The target was a DUF4258 domain-containing protein from Chryseobacterium, with this sequence: MFYLIFAKRFNSYEWKKYPQKRKYYLRSILKGGLIIGKQAEEVEQMLGRNESCSQMKNRWTYALNTDIKTHKKYFLAVYFENDTVIMVRKEFKTIL

Its binding site combined a stretch of strand, part of a helix and neighbouring loops. The binder was a nanobody, which began as: EVQLVESGGGLVQPGGSLTLSCAASGFTVSSHQMAWYRQAPGKKRELVAGINIDGSTYYMDSVKGRFTISRDNAKNSVYLQMNSLRAEDTAVYYCATLEVTLLGPDTVSLQPGLWGQGTLVTVSS

A model of the two together, with the target as the first chain:
């Protein structure tokens, strides 16, 4: 209850259209469990297609923000087992 | 007291069928994600099938089309219908709750919480 009241309601159109706004959904996705336990088809409908350039099985990524001060490019990583989301993690890569 | 109790295991010939049952007490199965796991001798416990709170289901690839997970909310129970059984299906089968677990500020995971005692399924000619 309390958790749902303070979380920004997920909007699939906004997520897909405006990557710069994705960070505002991280509380819902991580602490709110928005996609954990869901099937890959539903995740694709909600978040869009996997944005990773590689053919990593069972791992989808979605761009978040870049922190210029720390040289980190942030991503949301979604991990699957049997087409089911078993882990979601905010990750980063260091850029030069 | 919160517990899960599996039943319905036994010896069956290849190609045969079994129905496993998982009776829950102390909580309502419809308010949790529920799953069946199995553990063959010398192997790690692996996810076989799951059922989400909304009733949608999912399966490991090797059992798709042969196994069906279902839930009966009136009996507070979860079932695994196993058809076309094979020798490699031999294992102890466990019913479990799946819990959303925060592993840190940036990580959430789906992990087993409560386990049953298990029921043995042996597929042998």
């Amino acid at each position: 209850m309390f958790y749902l009241i303070f979380a920004k309601r997920f909007n699939s159109y906004e997520w897909k259209k405006y990557p710069q706004k994705r960070k505002y959904y991280l509380r819902s996705i991580l602490k709110g469990g928005l996609i954990i336990g869901k099937q890959a088809e539903e995740v694709e409908q909600m978040l869009g297609r996997n944005e990773s350039c590689s053919q990593m099985k069972n791992r989808w990524t979605y761009a978040l923000n870049t922190d210029i001060k720390t040289h980190k490019k942030y991503f949301l990583a979604v991990y699957f087992e049997n087409d089911t989301v078993i882990m979601v993690r905010k990750e980063f890569k260091t850029i030069l | 007291e919160v517990q899960l109790v599996e039943s319905g295991g036994g010896l069956v010939q290849p190609g045969g069928s079994l129905t496993l049952s998982c009776a829950a007490s102390g909580f309502t199965v419809s308010s949790h994600q529920m799953a069946w796991y199995r553990q063959a001798p010398g192997k790690k416990r692996e996810l076989v099938a799951g059922i989400n709170i909304d009733g949608s289901t999912y399966y490991m690839d090797s059992v798709k089309g042969r196994f069906t997970i279902s839930r009966d909310n009136a009996k507070n129970s979860v079932y695994l219908q196993m058809n076309s059984l094979r020798a490699e299906d031999t294992a102890v089968y466990y019913c479990a709750t799946l819990e959303v677990t925060l592993l840190g500020p940036d990580t959430v995971s789906l992990q087993p919480g409560l386990w049953g005692q298990g029921t043995l399924v042996t597929v042998s000619s």

We number each chain sequentially, without an antibody scheme. The nanobody's CDR3 ran along target strand residues I86 to K90 and reached L30, K31 and I36, while CDR2 met G37, Q39 and T84. Every structure and verdict on binding here was computed, and none was checked by experiment.

## Round 1: Q33->M + L110->Y

We begin with two changes. In CDR1, Q33 grazed target I36 and G37. In CDR3, L110 rested against target I36 and I86, sharing a backbone hydrogen bond with the latter. Predicted affinity fell sharply, and no reliable pose emerged. Tyrosine may have been too bulky for leucine's place, though either change could have been responsible.

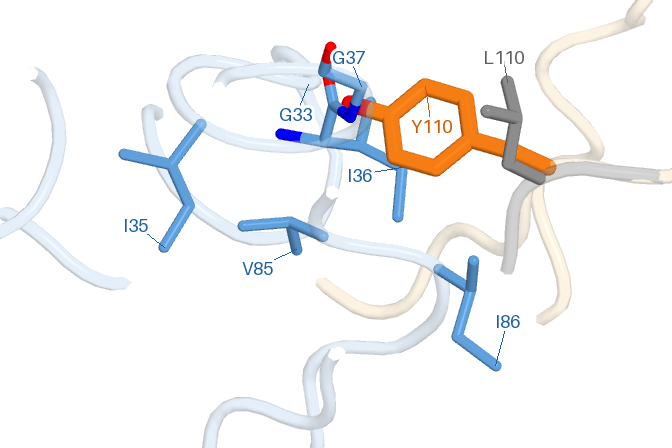
L110->Y is laid onto the earlier pose, with the old side chain gray, the new one orange and target residues, including I36 and I86, blue. Throughout, dashed lines are the polar contacts of just the one model drawn; a bond that most other predictions lack is treated as absent in the text.

## Round 2: L110->I

Here L110, against target I36 and I86, became its isomer isoleucine. The variant was inferior by the score to the starting design, still the current lead, and its placement was uncertain. Moving the branch nearer the backbone preserved size and hydrophobicity, so shape probably mattered.

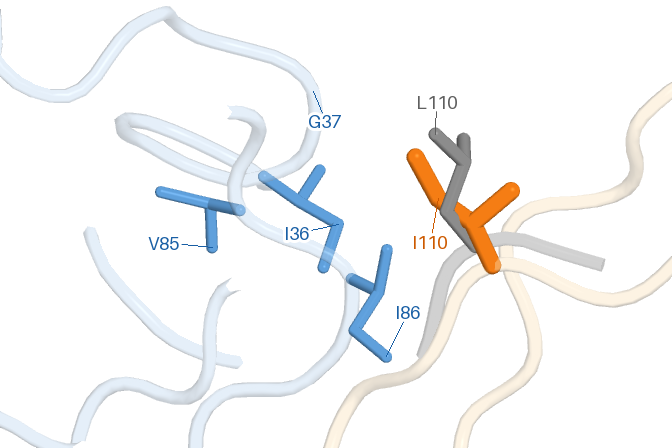
L110->I is shown beside target I36, V85 and I86.

## Round 3: T107->Y

T107 of CDR3, which lay against target M87 and R89, became tyrosine. This was predicted to impair binding severely. The complex could not be modelled with confidence, perhaps because a rigid ring fitted poorly beside those two long side chains.

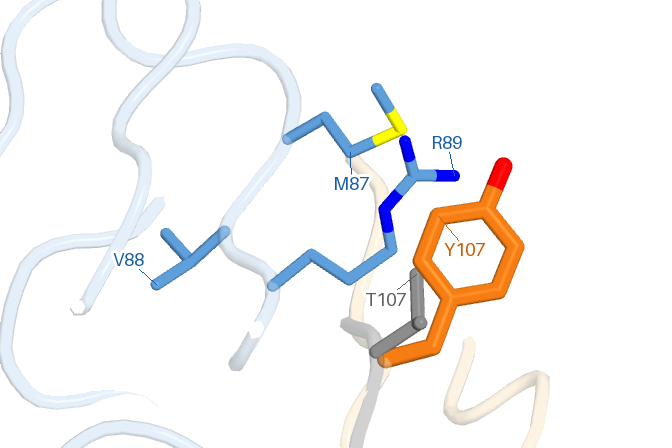
T107->Y appears with target M87, V88 and R89.

## Round 4: D106->K + V108->Y

Both CDR3 residues made backbone hydrogen bonds to the target strand. D106 paired with and leaned on K90, while V108 paired with V88 and touched both it and L30. Predicted affinity was far lower, with no dependable pose. Repulsion from K90 and crowding near L30 were both plausible causes.

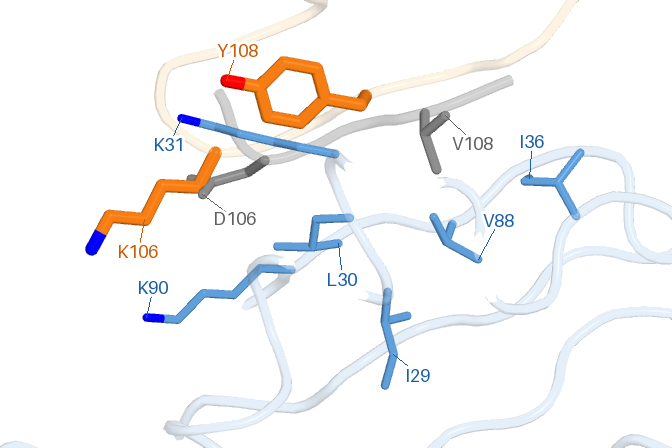
D106->K + V108->Y is shown near target L30, V88 and K90.

## Round 5: Y58->N

In CDR2, Y58 lay against target Q39 and T84 and was replaced by the smaller asparagine. Predicted affinity rose, making this the current lead. N58 still touched Q39 and now hydrogen-bonded to T84, while framework L47 gained a backbone hydrogen bond to target N82. A compact amide apparently suited this polar patch.

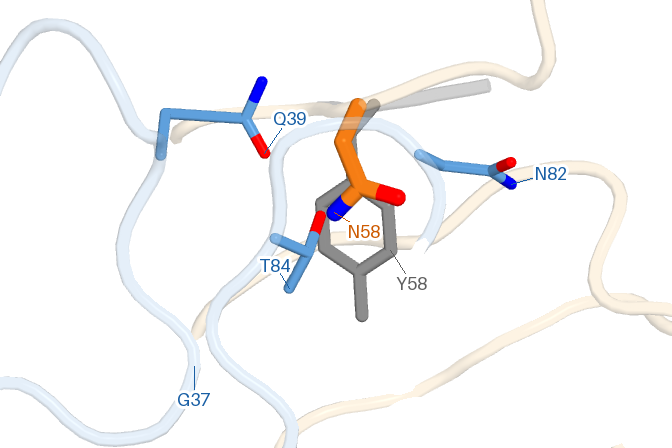
Y58->N is drawn with target Q39, N82 and T84.

## Round 6: N58->K

The new N58, touching target Q39 and bonded to T84, became lysine. The result was inferior by the score, so asparagine stayed. K58 kept the Q39 contact but lost the T84 bond, a loss that probably outweighed a new backbone hydrogen bond from binder Y59 to Q39.

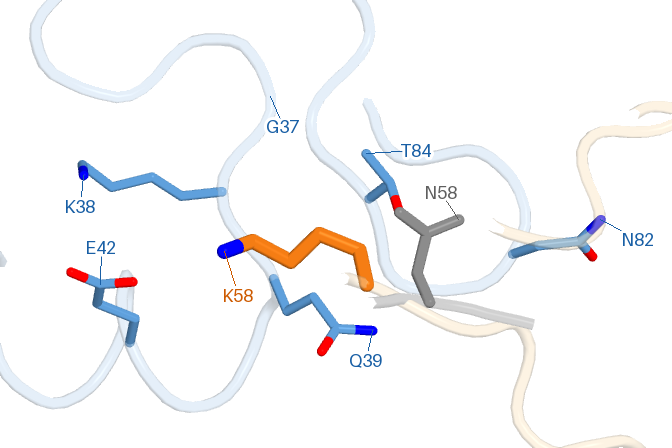
N58->K is shown among target K38, Q39, E42 and T84.

## Round 7: D106->R

Back in CDR3, arginine replaced D106, the backbone partner and neighbour of target K90. Predicted affinity fell steeply. Without a trustworthy pose we can only infer why, but exchanging a negative charge for a positive one beside lysine would be expected to cause repulsion.

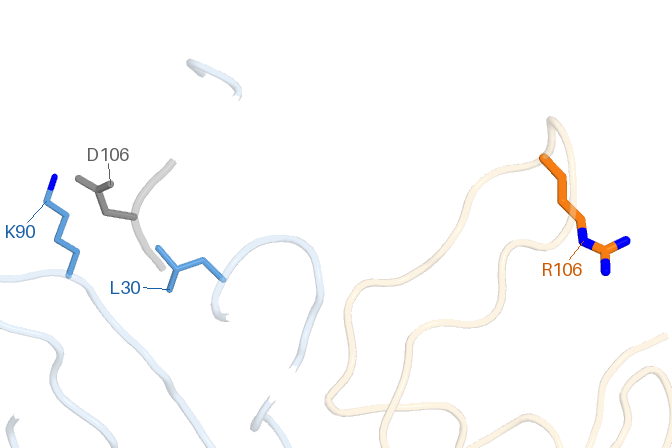
D106->R is overlaid on the earlier pose beside target L30 and K90.

## Round 8: Y59->P

Y59 in CDR2 only brushed target N82. Turning it into proline was predicted to impair binding. P59 made the same faint contact, so the contacts offered no explanation. Losing the aromatic ring or constraining the backbone may have disturbed the nanobody itself.

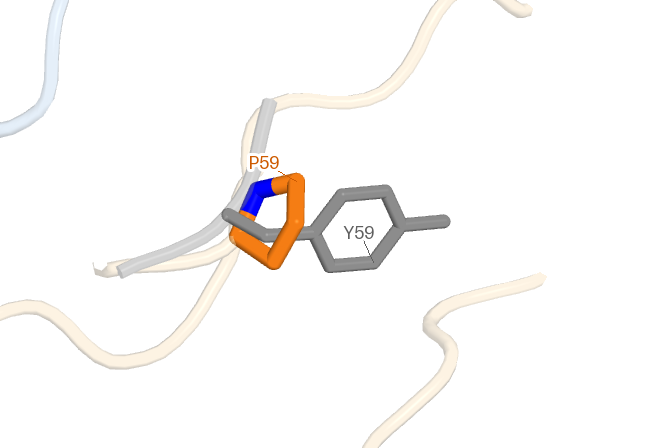
Y59->P is shown with no target residue near enough to draw.

## Round 9: P105->L + L110->I

Within CDR3, P105 skimmed target L30, and L110 sat against I36 and I86. With both changed, predicted affinity was much lower than for the current lead, and no convincing pose was found. Isoleucine had already been unfavorable alone. Removing proline might also have loosened the loop, but its share was not isolated.

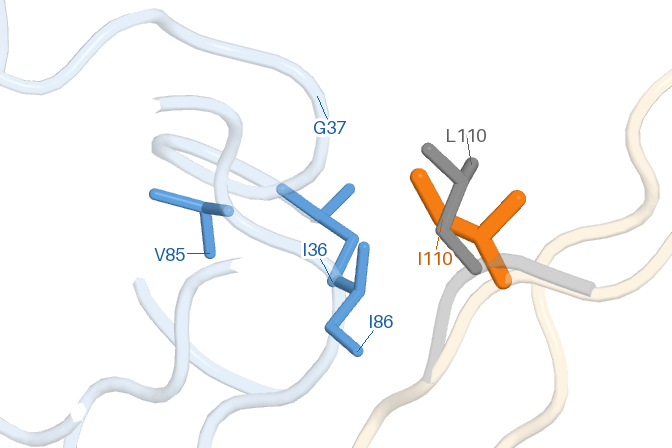
L110->I is drawn with target I36, G37, V85 and I86.

## Round 10: T57->V + V108->Y

T57 of CDR2 had marginal contact with target Q39, while V108 of CDR3 nestled against L30 and V88. The pair of changes proved inferior by the score. V57 remained peripheral. Y108 kept the backbone bond to V88, but packed against L30 and K31, leaving V88's side chain.

Elsewhere, binder D54 gained a salt bridge to target K38, and binder N52 and N58 settled against G37 and T84, respectively. Poorer hydrophobic packing at 108 may have outweighed these gains, though V57 could have contributed.

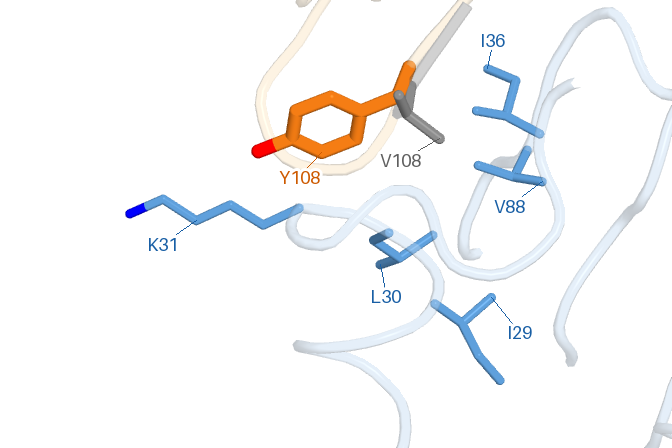
V108->Y appears beside target L30, K31 and V88.

## Round 11: Q33->R

Q33 in CDR1, hardly reaching target I36 and G37, became arginine. Predicted affinity rose markedly, and this design, carrying R33 and N58, became the current lead. R33 hydrogen-bonded to the backbone of I36, probably because its longer side chain could bring a donor to the carbonyl.

Other contacts shifted too. Binder L47 gained a backbone hydrogen bond to target E81, D54 a salt bridge to target K38, and N58 packing against target T84. Binder V100 lost its contact with I36, and S109 its bond to target I86, so the benefit may have reflected a broader resettling.

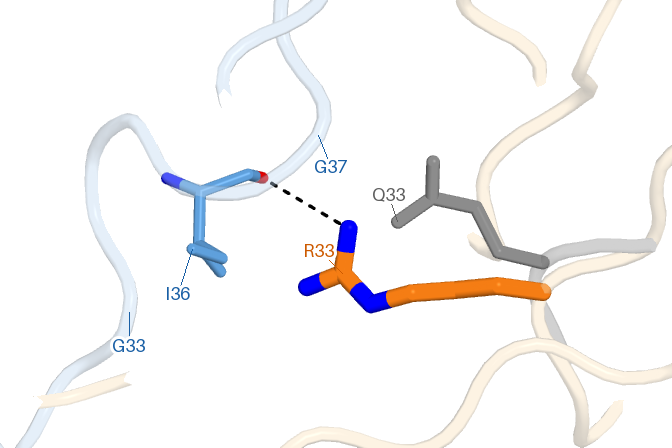
Q33->R is shown with target G33, I36 and G37.

## Round 12: Y59->T

Binder Y59, now at the fringe of target Q39, N82 and D83, became threonine. Predicted affinity fell. T59 grazed only Q39, and although binder V100 regained target I36, the salt bridge from D54 to target K38 disappeared. Together with the proline result, this suggested that tyrosine helped indirectly, by supporting CDR2.

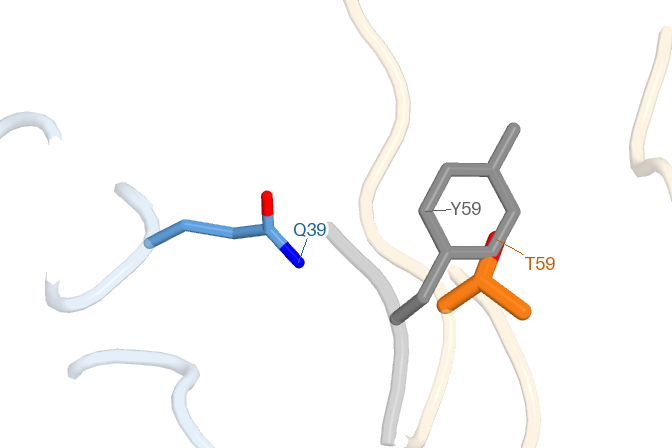
Y59->T is drawn next to target Q39.

## Round 13: L110->T

Threonine took the place of L110, the CDR3 residue against target I36 and I86. The variant was far inferior by the score. T110 retained both contacts and the backbone bond, but a smaller, polar side chain presumably covered these hydrophobic residues poorly. Like isoleucine, it also branched near the backbone. Binder L47 lost its hold on target E81, while binder K64 and V108 picked up contacts with Q39 and I36, respectively.

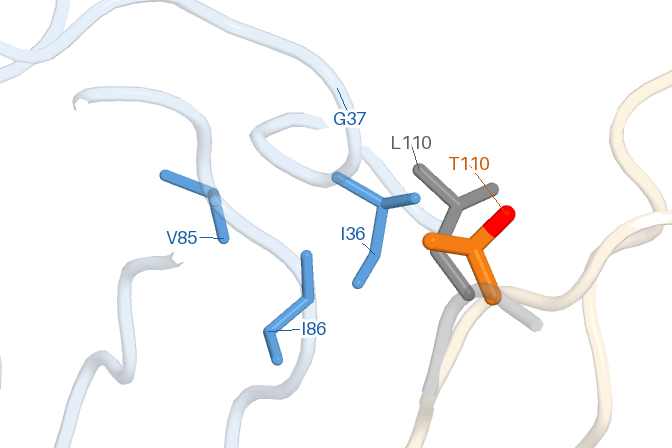
L110->T appears with target I36, V85 and I86.

## Round 14: T107->W + V108->I

Two CDR3 residues grew: T107, against target M87 and R89, and V108, against L30 and V88. Together the changes were predicted to impair binding greatly. Both positions kept their partners, and I108 added target I36, while binder L102 lost target K31. Those contacts hardly explained so large a drop. Strain from a ring at 107 would fit the earlier tyrosine result, but the two changes were not separated.

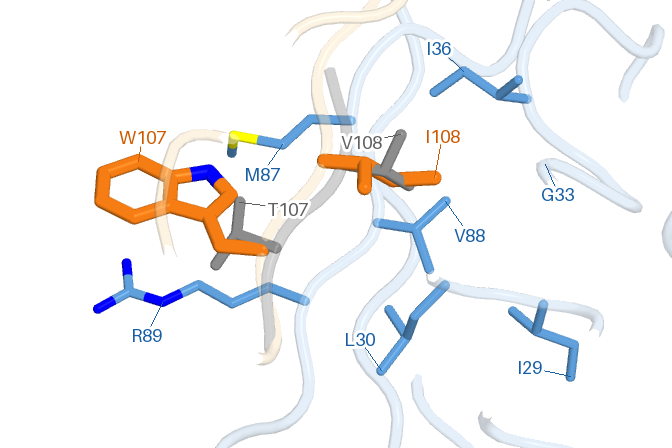
T107->W + V108->I is shown with target L30, I36, M87, V88 and R89.

## Round 15: L102->R

L102 in CDR3, which leaned on target K31, became arginine. Predicted affinity was essentially unchanged, and the current lead kept its leucine. R102 put a positive charge near that of K31, yet at no evident cost. Perhaps both side chains were exposed and mobile enough to tolerate it.

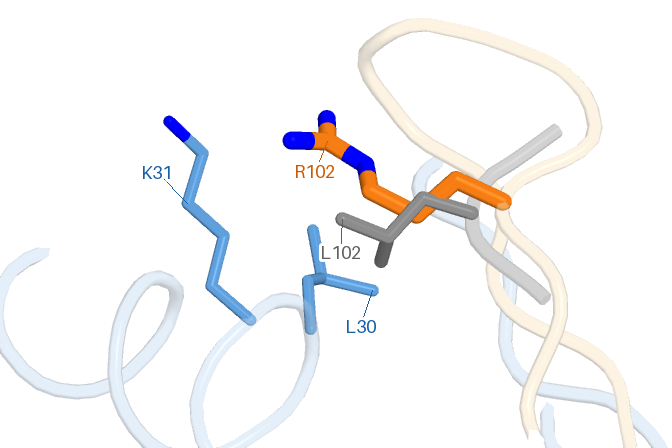
L102->R is drawn beside target L30 and K31.

## Round 16: D106->K

Binder D106, alongside target K90 and bonded to its backbone, became lysine, this time alone. Predicted affinity was much lower, and the nanobody could not be placed reliably. Lysine and arginine had now behaved alike, supporting the inference that a positive side chain here conflicted with K90.

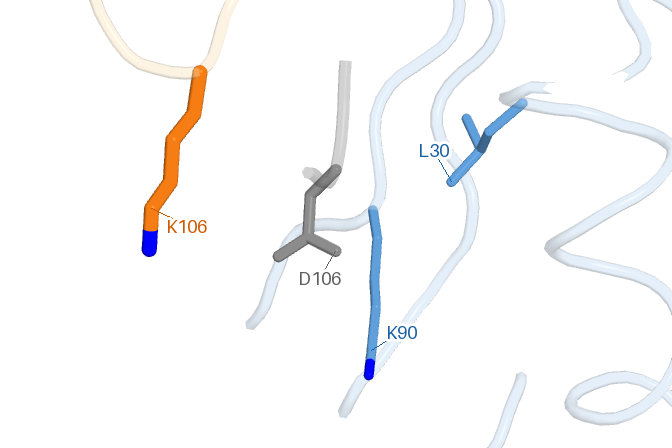
D106->K is superimposed on the earlier pose near target L30 and K90.

## Round 17: P105->D + T107->E

Two acids entered CDR3, replacing P105, in light contact with target L30, and T107, against M87 and R89. The design was superior by the score and became the current lead. D105 formed a salt bridge with target K31, and E107 formed one with R89 while retaining threonine's packing partners. Binder V108 gained target I36, and L102 lost K31. Complementing the target's positive charges probably helped, though neither change could be credited alone.

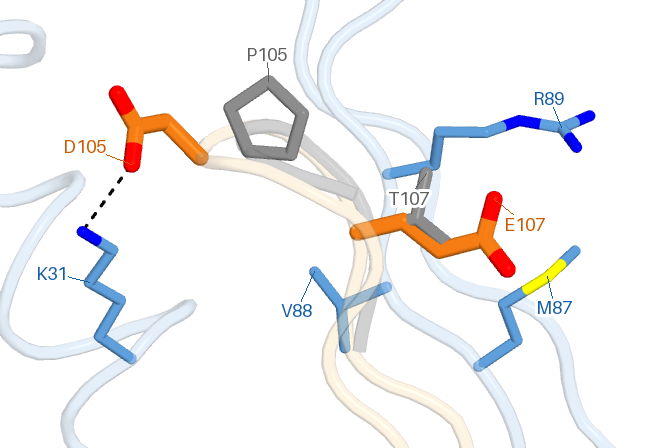
P105->D + T107->E is shown with target K31, M87 and R89.

## What the predictions favored

The best design overall carried Q33->R + Y58->N + P105->D + T107->E, and read: EVQLVESGGGLVQPGGSLTLSCAASGFTVSSHRMAWYRQAPGKKRELVAGINIDGSTNYMDSVKGRFTISRDNAKNSVYLQMNSLRAEDTAVYYCATLEVTLLGDDEVSLQPGLWGQGTLVTVSS

Its predicted affinity was far higher than at the start, and its interface was modelled with confidence.

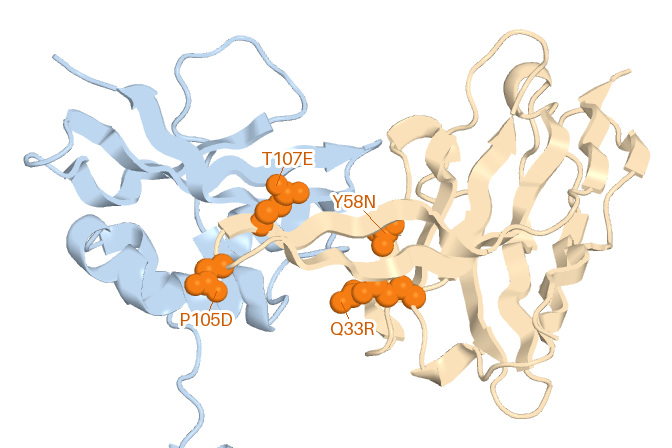
The whole final complex is shown with the target pale blue, the binder pale orange and the side chains that differ from the start as orange spheres.

So what did this target want? The predictions favored a CDR3 paired with the target strand, with backbone hydrogen bonds from binder positions 106, 108 and 110 to K90, V88 and I86. Binder V108 and L110 covered the hydrophobic patch formed by target L30, I36, I86 and V88. Leucine was preferred at 110 even over its isomer, while the case for valine at 108 rested only on paired changes. Beside this core, the preferred design placed acids at 105, 106 and 107, facing target K31, K90 and R89.

Outside CDR3, the predictions favored hydrogen bonding with suitable reach: a long arginine at 33 for the backbone of target I36, and a short asparagine at 58 for target T84. Binder Y59 was worth keeping despite its limited direct contact. They argued against positive charge at 106, lysine at 58, isoleucine or threonine at 110, and aromatic bulk at 107 and, less certainly, at 108 and 110.